Student: Which surface of the target, a thioredoxin family protein from a Candidatus Lokiarchaeota archaeon, does this minibinder cover?

Target: MVLILIKDDPENICAKCCKTIQVIDRMMEEIAEFKDKVEIIYKDTSSKENNGKYRNLERPVVIINDGVFSEGHVPIIKKLSRELFTILKKS

Starting binder: NSADKAIDRFFEQLESPEDLEDLVELMEEYGISEKEAEKYLDDDEGFLEKHAGALAELMQEQFGLPPTRRNKRLFARKFLRAVRRLRRLRRQ

Computed backbone of the complex, before any changes:
Amino acid sequence: MVLILIKDDPENICAKCCKTIQVIDRMMEEIAEFKDKVEIIYKDTSSKENNGKYRNLERPVVIINDGVFSEGHVPIIKKLSRELFTILKKS
Amino acid sequence: NSADKAIDRFFEQLESPEDLEDLVELMEEYGISEKEAEKYLDDDEGFLEKHAGALAELMQEQFGLPPTRRNKRLFARKFLRAVRRLRRLRRQ
Repeated sequence: MVLILIKDDPENICAKCCKTIQVIDRMMEEIAEFKDKVEIIYKDTSSKENNGKYRNLERPVVIINDGVFSEGHVPIIKKLSRELFTILKKS
Repeated sequence: NSADKAIDRFFEQLESPEDLEDLVELMEEYGISEKEAEKYLDDDEGFLEKHAGALAELMQEQFGLPPTRRNKRLFARKFLRAVRRLRRLRRQ
């Protein structure tokens, strides 16, 4: 399964995007079960995702496979991890 | 108004009793326990006054928003409403 974070560009990255990266990185470090099952992909404002399907969403945008999990705020990481476990159980 | 939209989206995702636990864990990072929130369920102005510093930090860190009184008040009101609603769902 794929988790995409659409964030601001590095030269203009805001605090909420930075915090979002931090909490996602920590989740991946702490939950070994995700290591080989969840692929994390970071995208910036030049990406086809930002300029296409998700162009009207407020960054940071967190996407699980083809579904938007959250936009415009730092995701609640325990809720995100629970959603990822739910998806893994179905597969 | 983008501030209102971001805060609204944050609370719109909270639909189940498990989400209350997740919300409470986040708020404890800012020094606000569920028990503390319960003291203010009918007093959002008192909550805002007591926890102004924590709310300011939260606005900047979680939303990237200026910590104006308006933004803090909007979050406080919606947070206390969410706690009340989700606690009610938990009790069934």

Tutor: It covers a strand and loop running from target Phe69 to Ile76, flanked by acidic Glu58 and basic Lys16, Lys19, Lys78, Lys79 and Arg82. The binder meets them with its first, second and fourth helices. All structures and binding outcomes here are predictions, with no experimental affinity data behind them.

Student: What does Gln13Asn + Gly64Gln do to the binder?

Tutor: The mutant is predicted to bind worse. In the first helix, Asn13 keeps glutamine's contacts with target Lys79 and adds a hydrogen bond to the Phe69 backbone. Loop residue Gln64 reaches target Cys14, Ala15 and Lys16, but binder Phe63 loses its backbone hydrogen bond to Lys16. Replacing a flexible glycine may disturb that loop.

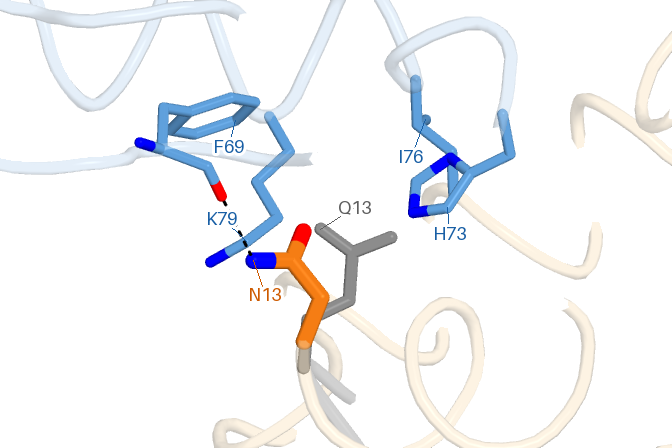
Gln13Asn near target Phe69, His73 and Lys79, with the old side chain gray, the new one orange and target residues blue. In every panel, a dashed line is a polar contact in that particular model; a bond that most other predictions lack is treated as absent in the text.

Student: And Glu61Lys + Gln62Glu, in the fourth helix?

Tutor: Computed binding goes down. Glu61 rested against target Lys19, whereas Lys61 only grazes the target. Glu62 keeps the backbone hydrogen bond with target Val74 and gains a salt bridge to Lys19. Placing a lysine near the target's lysines may outweigh that gain.

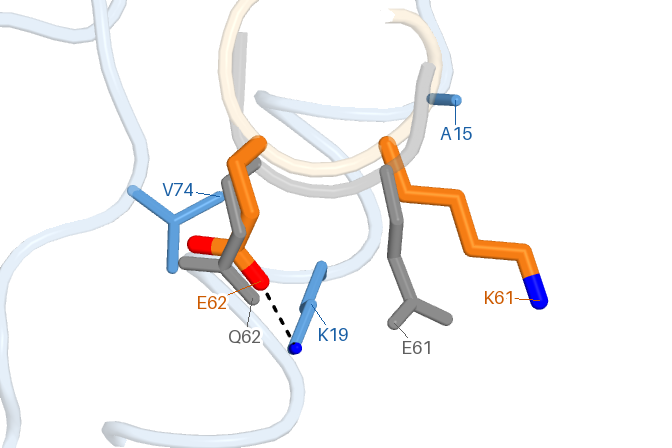
Glu61Lys + Gln62Glu with target Ala15, Lys19 and Val74.

Student: What about Phe10Tyr + Asp22Asn?

Tutor: Predicted affinity is far lower, and the binder cannot be placed reliably. Phe10, in the first helix, lay against target His73 and Ile76, where an added hydroxyl may not fit. Asp22, in the second, formed a salt bridge with target Arg82, which neutral asparagine cannot do.

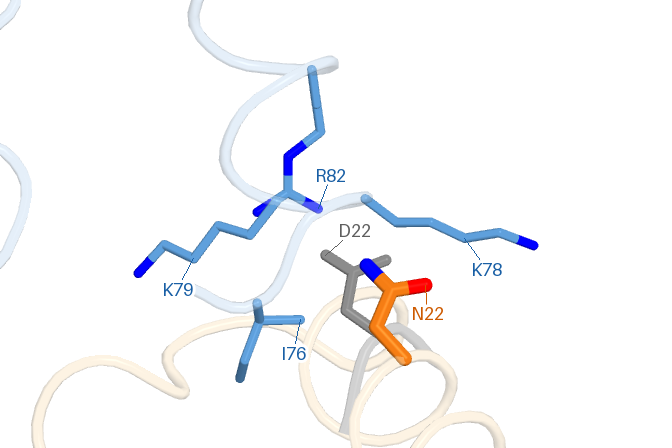
Asp22Asn with target Lys78, Lys79 and Arg82.

Student: How does Arg9Asn + Glu15Asp fare?

Tutor: It is predicted to be harmless, though no improvement. Arg9, in the first helix, formed salt bridges with target Glu58 and Glu71; Asn9 simply touches Glu71, so those bridges seem dispensable. Binder loop position 15 makes no lasting contact either way.

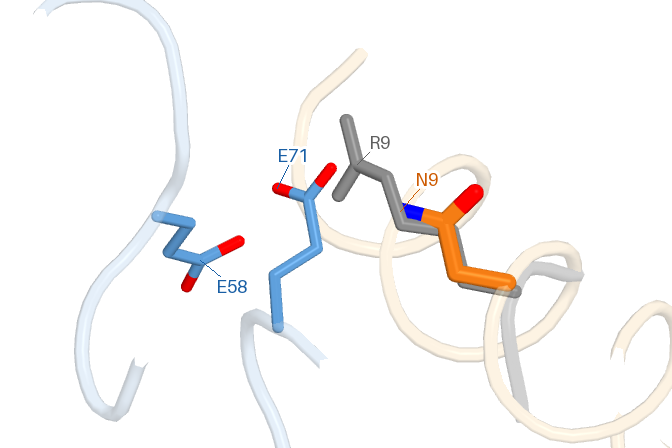
Arg9Asn with target Glu58 and Glu71.

Student: And Arg9Glu + Asp22Ala?

Tutor: The predicted effect is negative. Glu9 puts a like charge beside target Glu71. Ala22 still touches target Lys78 but gives up the Lys79 contact and Arg82 salt bridge. Either change could be responsible.

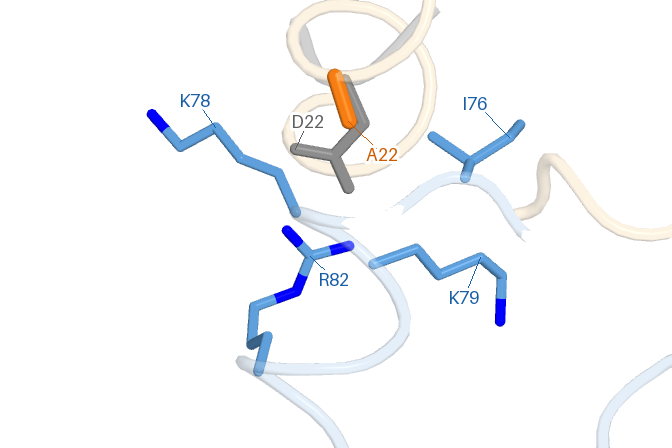
Asp22Ala with target Lys78, Lys79 and Arg82.

Student: What happens with Gln13Val + Phe63Ala?

Tutor: It is predicted to bind much worse, with no dependable model of the complex. Gln13 lay along target Lys79, and Phe63, in the fourth helix, against His73. Valine is shorter and less suited to a helix, while alanine removes the ring, so both contacts may suffer.

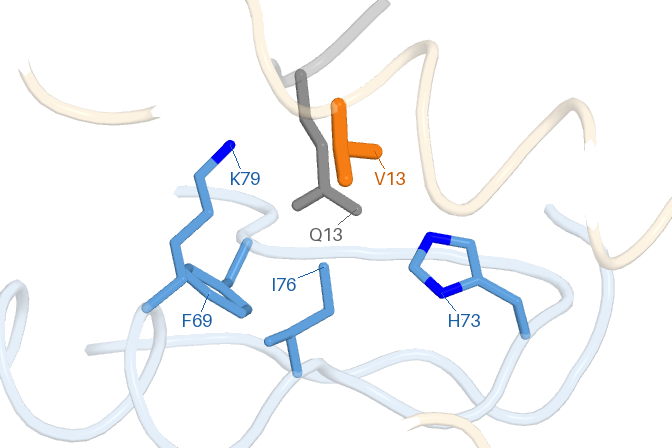
Gln13Val with target Phe69, His73 and Lys79.

Student: And Leu26Ile + Glu61Trp?

Tutor: Computed binding drops sharply, and the binder's placement becomes uncertain. Leu26, in the second helix, only brushed target Ile76, so its branching might matter for the binder's own fold. Tryptophan replaces an acid beside target Lys19 with a bulky neutral ring.

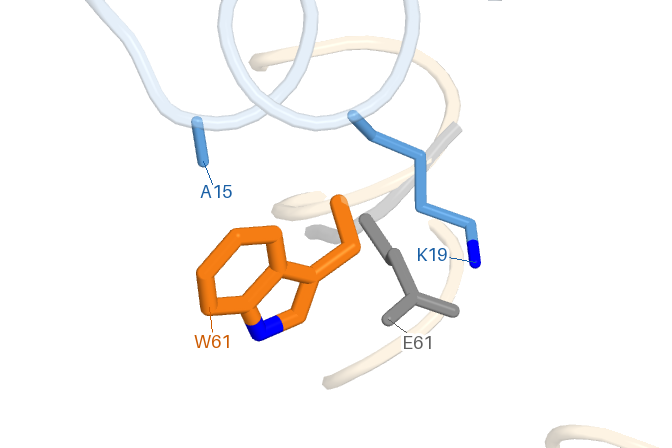
Glu61Trp with target Ala15 and Lys19.

Student: What of Asp22Val + Phe63Tyr?

Tutor: This is predicted to be very harmful, leaving no trustworthy arrangement to inspect. Valine cannot pair with target Arg82 as Asp22 did, and tyrosine adds a hydroxyl to the ring that met target His73.

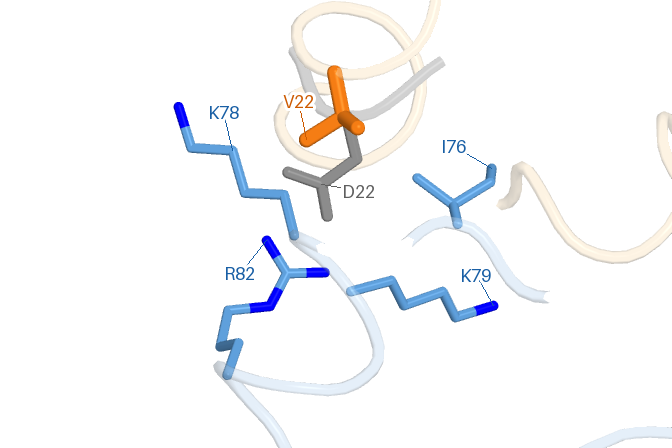
Asp22Val with target Lys78, Lys79 and Arg82.

Student: How about Asp19Glu + Asp22Glu?

Tutor: Predicted affinity falls steeply, and no reliable complex emerges. These second-helix aspartates formed salt bridges with target Lys79 and Arg82, respectively. Glutamate keeps the charge but extends it farther, suggesting that reach matters at one or both positions.

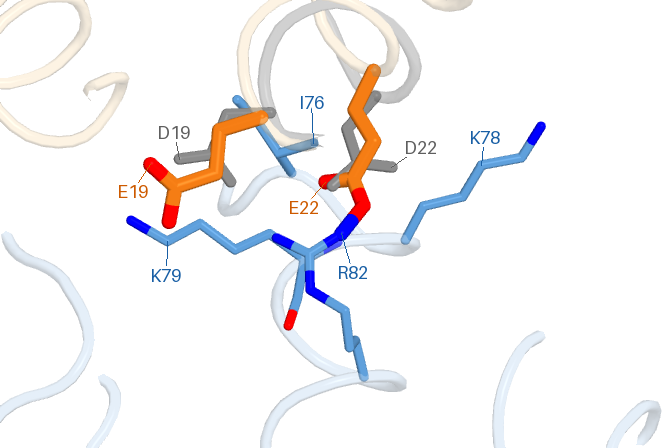
Asp19Glu + Asp22Glu with target Lys78, Lys79 and Arg82.

Student: And Ala6Ile + Arg9Lys?

Tutor: The mutant is predicted to bind better and becomes the best design so far. Ala6, in the first helix, hardly reached the target, whereas Ile6 sits against target Glu58. Lys9 keeps the salt bridge to target Glu71 but not to Glu58. Isoleucine may fill spare room, though neither mutation appears alone.

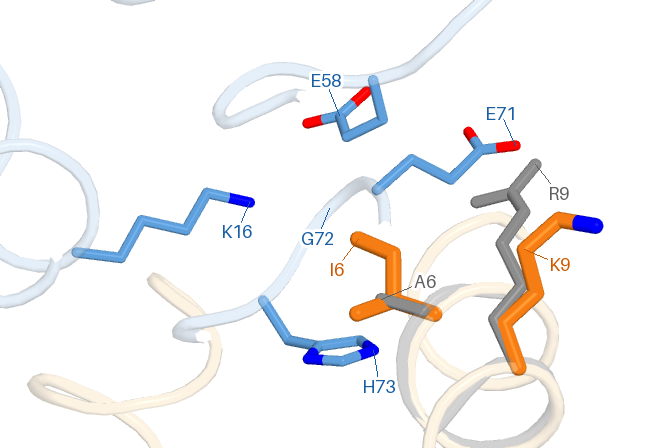
Ala6Ile + Arg9Lys with target Glu58, Glu71, Gly72 and His73.

Student: Building on that, what does Ile6Leu + Phe10Ala do?

Tutor: The predicted effect is strongly negative. Leu6 still meets target Glu58 and adds Gly72. Ala10 touches target His73 but no longer reaches Ile76, so lost hydrophobic contact is the likelier cause.

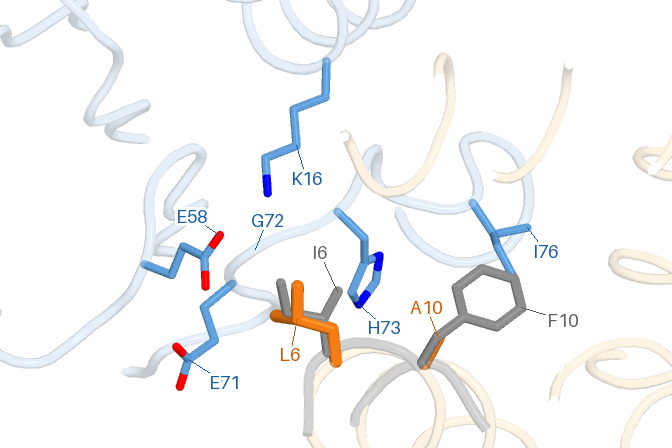
Ile6Leu + Phe10Ala with target Glu58, Gly72, His73 and Ile76.

Student: And Lys9Ser + Phe10Asn?

Tutor: Computed binding goes far down, with no credible placement. Serine gives up the salt bridge to target Glu71, and small, polar asparagine replaces the ring against His73 and Ile76. Since position 9 tolerated a neutral residue earlier, the ring probably matters more.

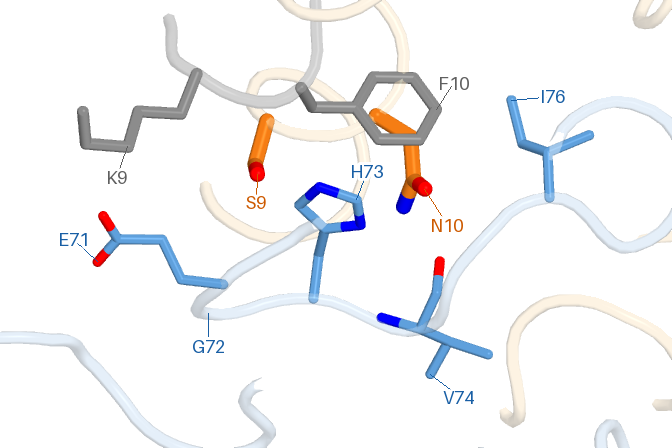
Lys9Ser + Phe10Asn with target Glu71, His73 and Ile76.

Student: What about Gln13Glu + Glu18Tyr?

Tutor: Predicted affinity is higher, making this the best design so far. Glu13 keeps the backbone hydrogen bond to target Lys79, but its side chain now rests on Ser70 and hydrogen-bonds to His73. Second-helix position 18 only skims target Arg82 before and after, so Glu13 plausibly contributes more. The gain comes despite binder Lys9 and Asp19 losing their salt bridges to target Glu71 and Lys79.

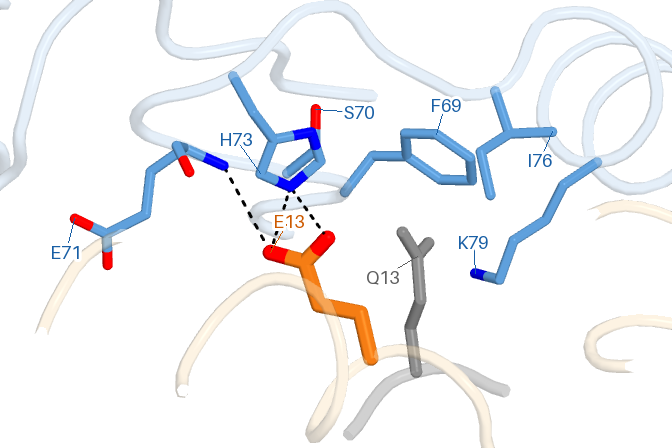
Gln13Glu with target Ser70, His73 and Lys79.

Student: From there, how does Glu13Asp + Leu26Met fare?

Tutor: It is predicted to bind far worse. Asp13 loses the Ser70 contact and the hydrogen bonds to target His73 and Lys79, presumably because it is too short. Met26, like leucine, only grazes target Ile76.

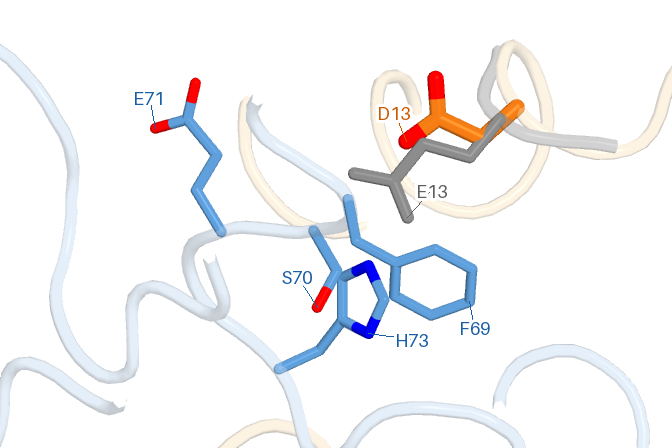
Glu13Asp with target Phe69, Ser70 and His73.

Student: And Asp22Glu + Gln62Asn?

Tutor: Predicted affinity is much lower. Yet Glu22 retains the contacts with target Lys78, Lys79 and Arg82, and Asn62 retains those with Val74. The contacts do not explain this loss.

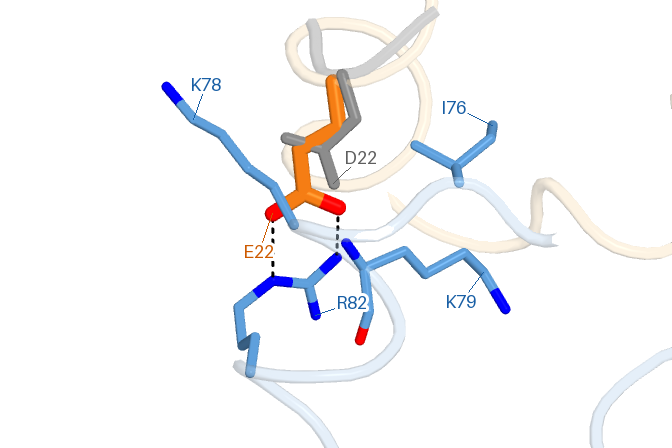
Asp22Glu with target Lys78, Lys79 and Arg82.

Student: What does Glu13Gln + Gln62Tyr do?

Tutor: The pair is predicted to be harmful. Gln13 returns to target Lys79, giving up Ser70 and His73, while the earlier salt bridges of binder Lys9 and Asp19 reappear. Tyr62 keeps the Val74 contacts and also touches target Lys19. The result fits a preference for Glu13, although tyrosine may share the blame.

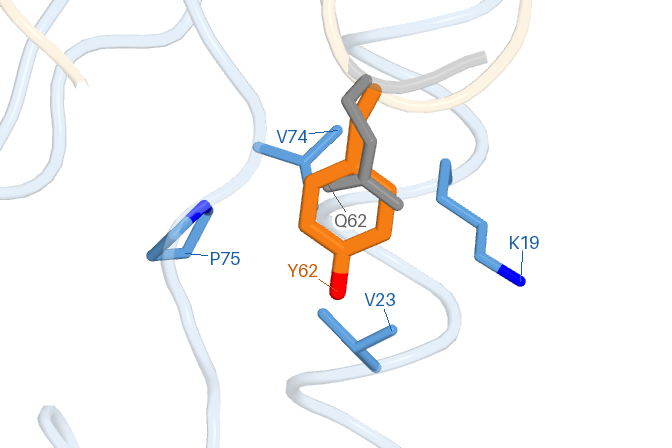
Gln62Tyr with target Lys19, Val74 and Pro75.

Student: Which design is best overall?

Tutor: The one carrying Ala6Ile + Arg9Lys + Gln13Glu + Glu18Tyr. It is predicted to bind far better than the start, with a confidently modelled interface.

Final binder: NSADKIIDKFFEELESPYDLEDLVELMEEYGISEKEAEKYLDDDEGFLEKHAGALAELMQEQFGLPPTRRNKRLFARKFLRAVRRLRRLRRQ

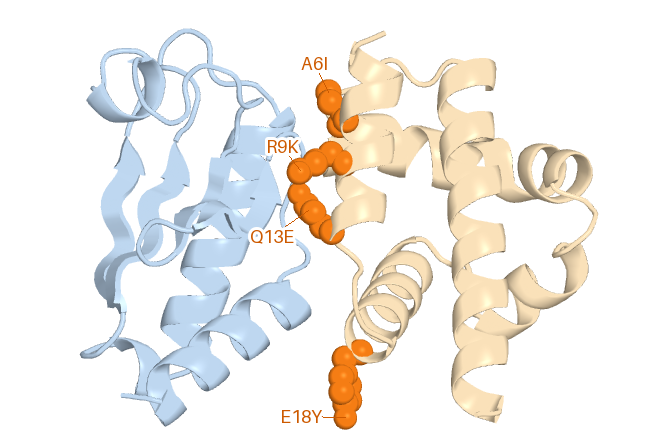
The final complex, with the target pale blue, the binder pale orange and side chains that differ from the start as orange spheres.

Student: So what does this target want from a binder?

Tutor: The mutations came in pairs, so individual roles are inferred. The predictions favor binder Phe10 and Phe63 against target His73, with Phe10 also covering Ile76. They favor isoleucine at binder position 6 against target Glu58, and glutamate at 13, long enough to reach His73.

Binder Asp19, Asp22 and Glu25 supply acids for the basic patch of target Lys78, Lys79 and Arg82, while Gln62 pairs its backbone with target Val74. Binder position 9 accepts lysine or a neutral residue near target Glu71.

The predictions argue against shrinking either phenylalanine or making it more polar, shortening Glu13, and lengthening or neutralizing Asp22. They also discourage an acid at position 9, and lysine or tryptophan at 61.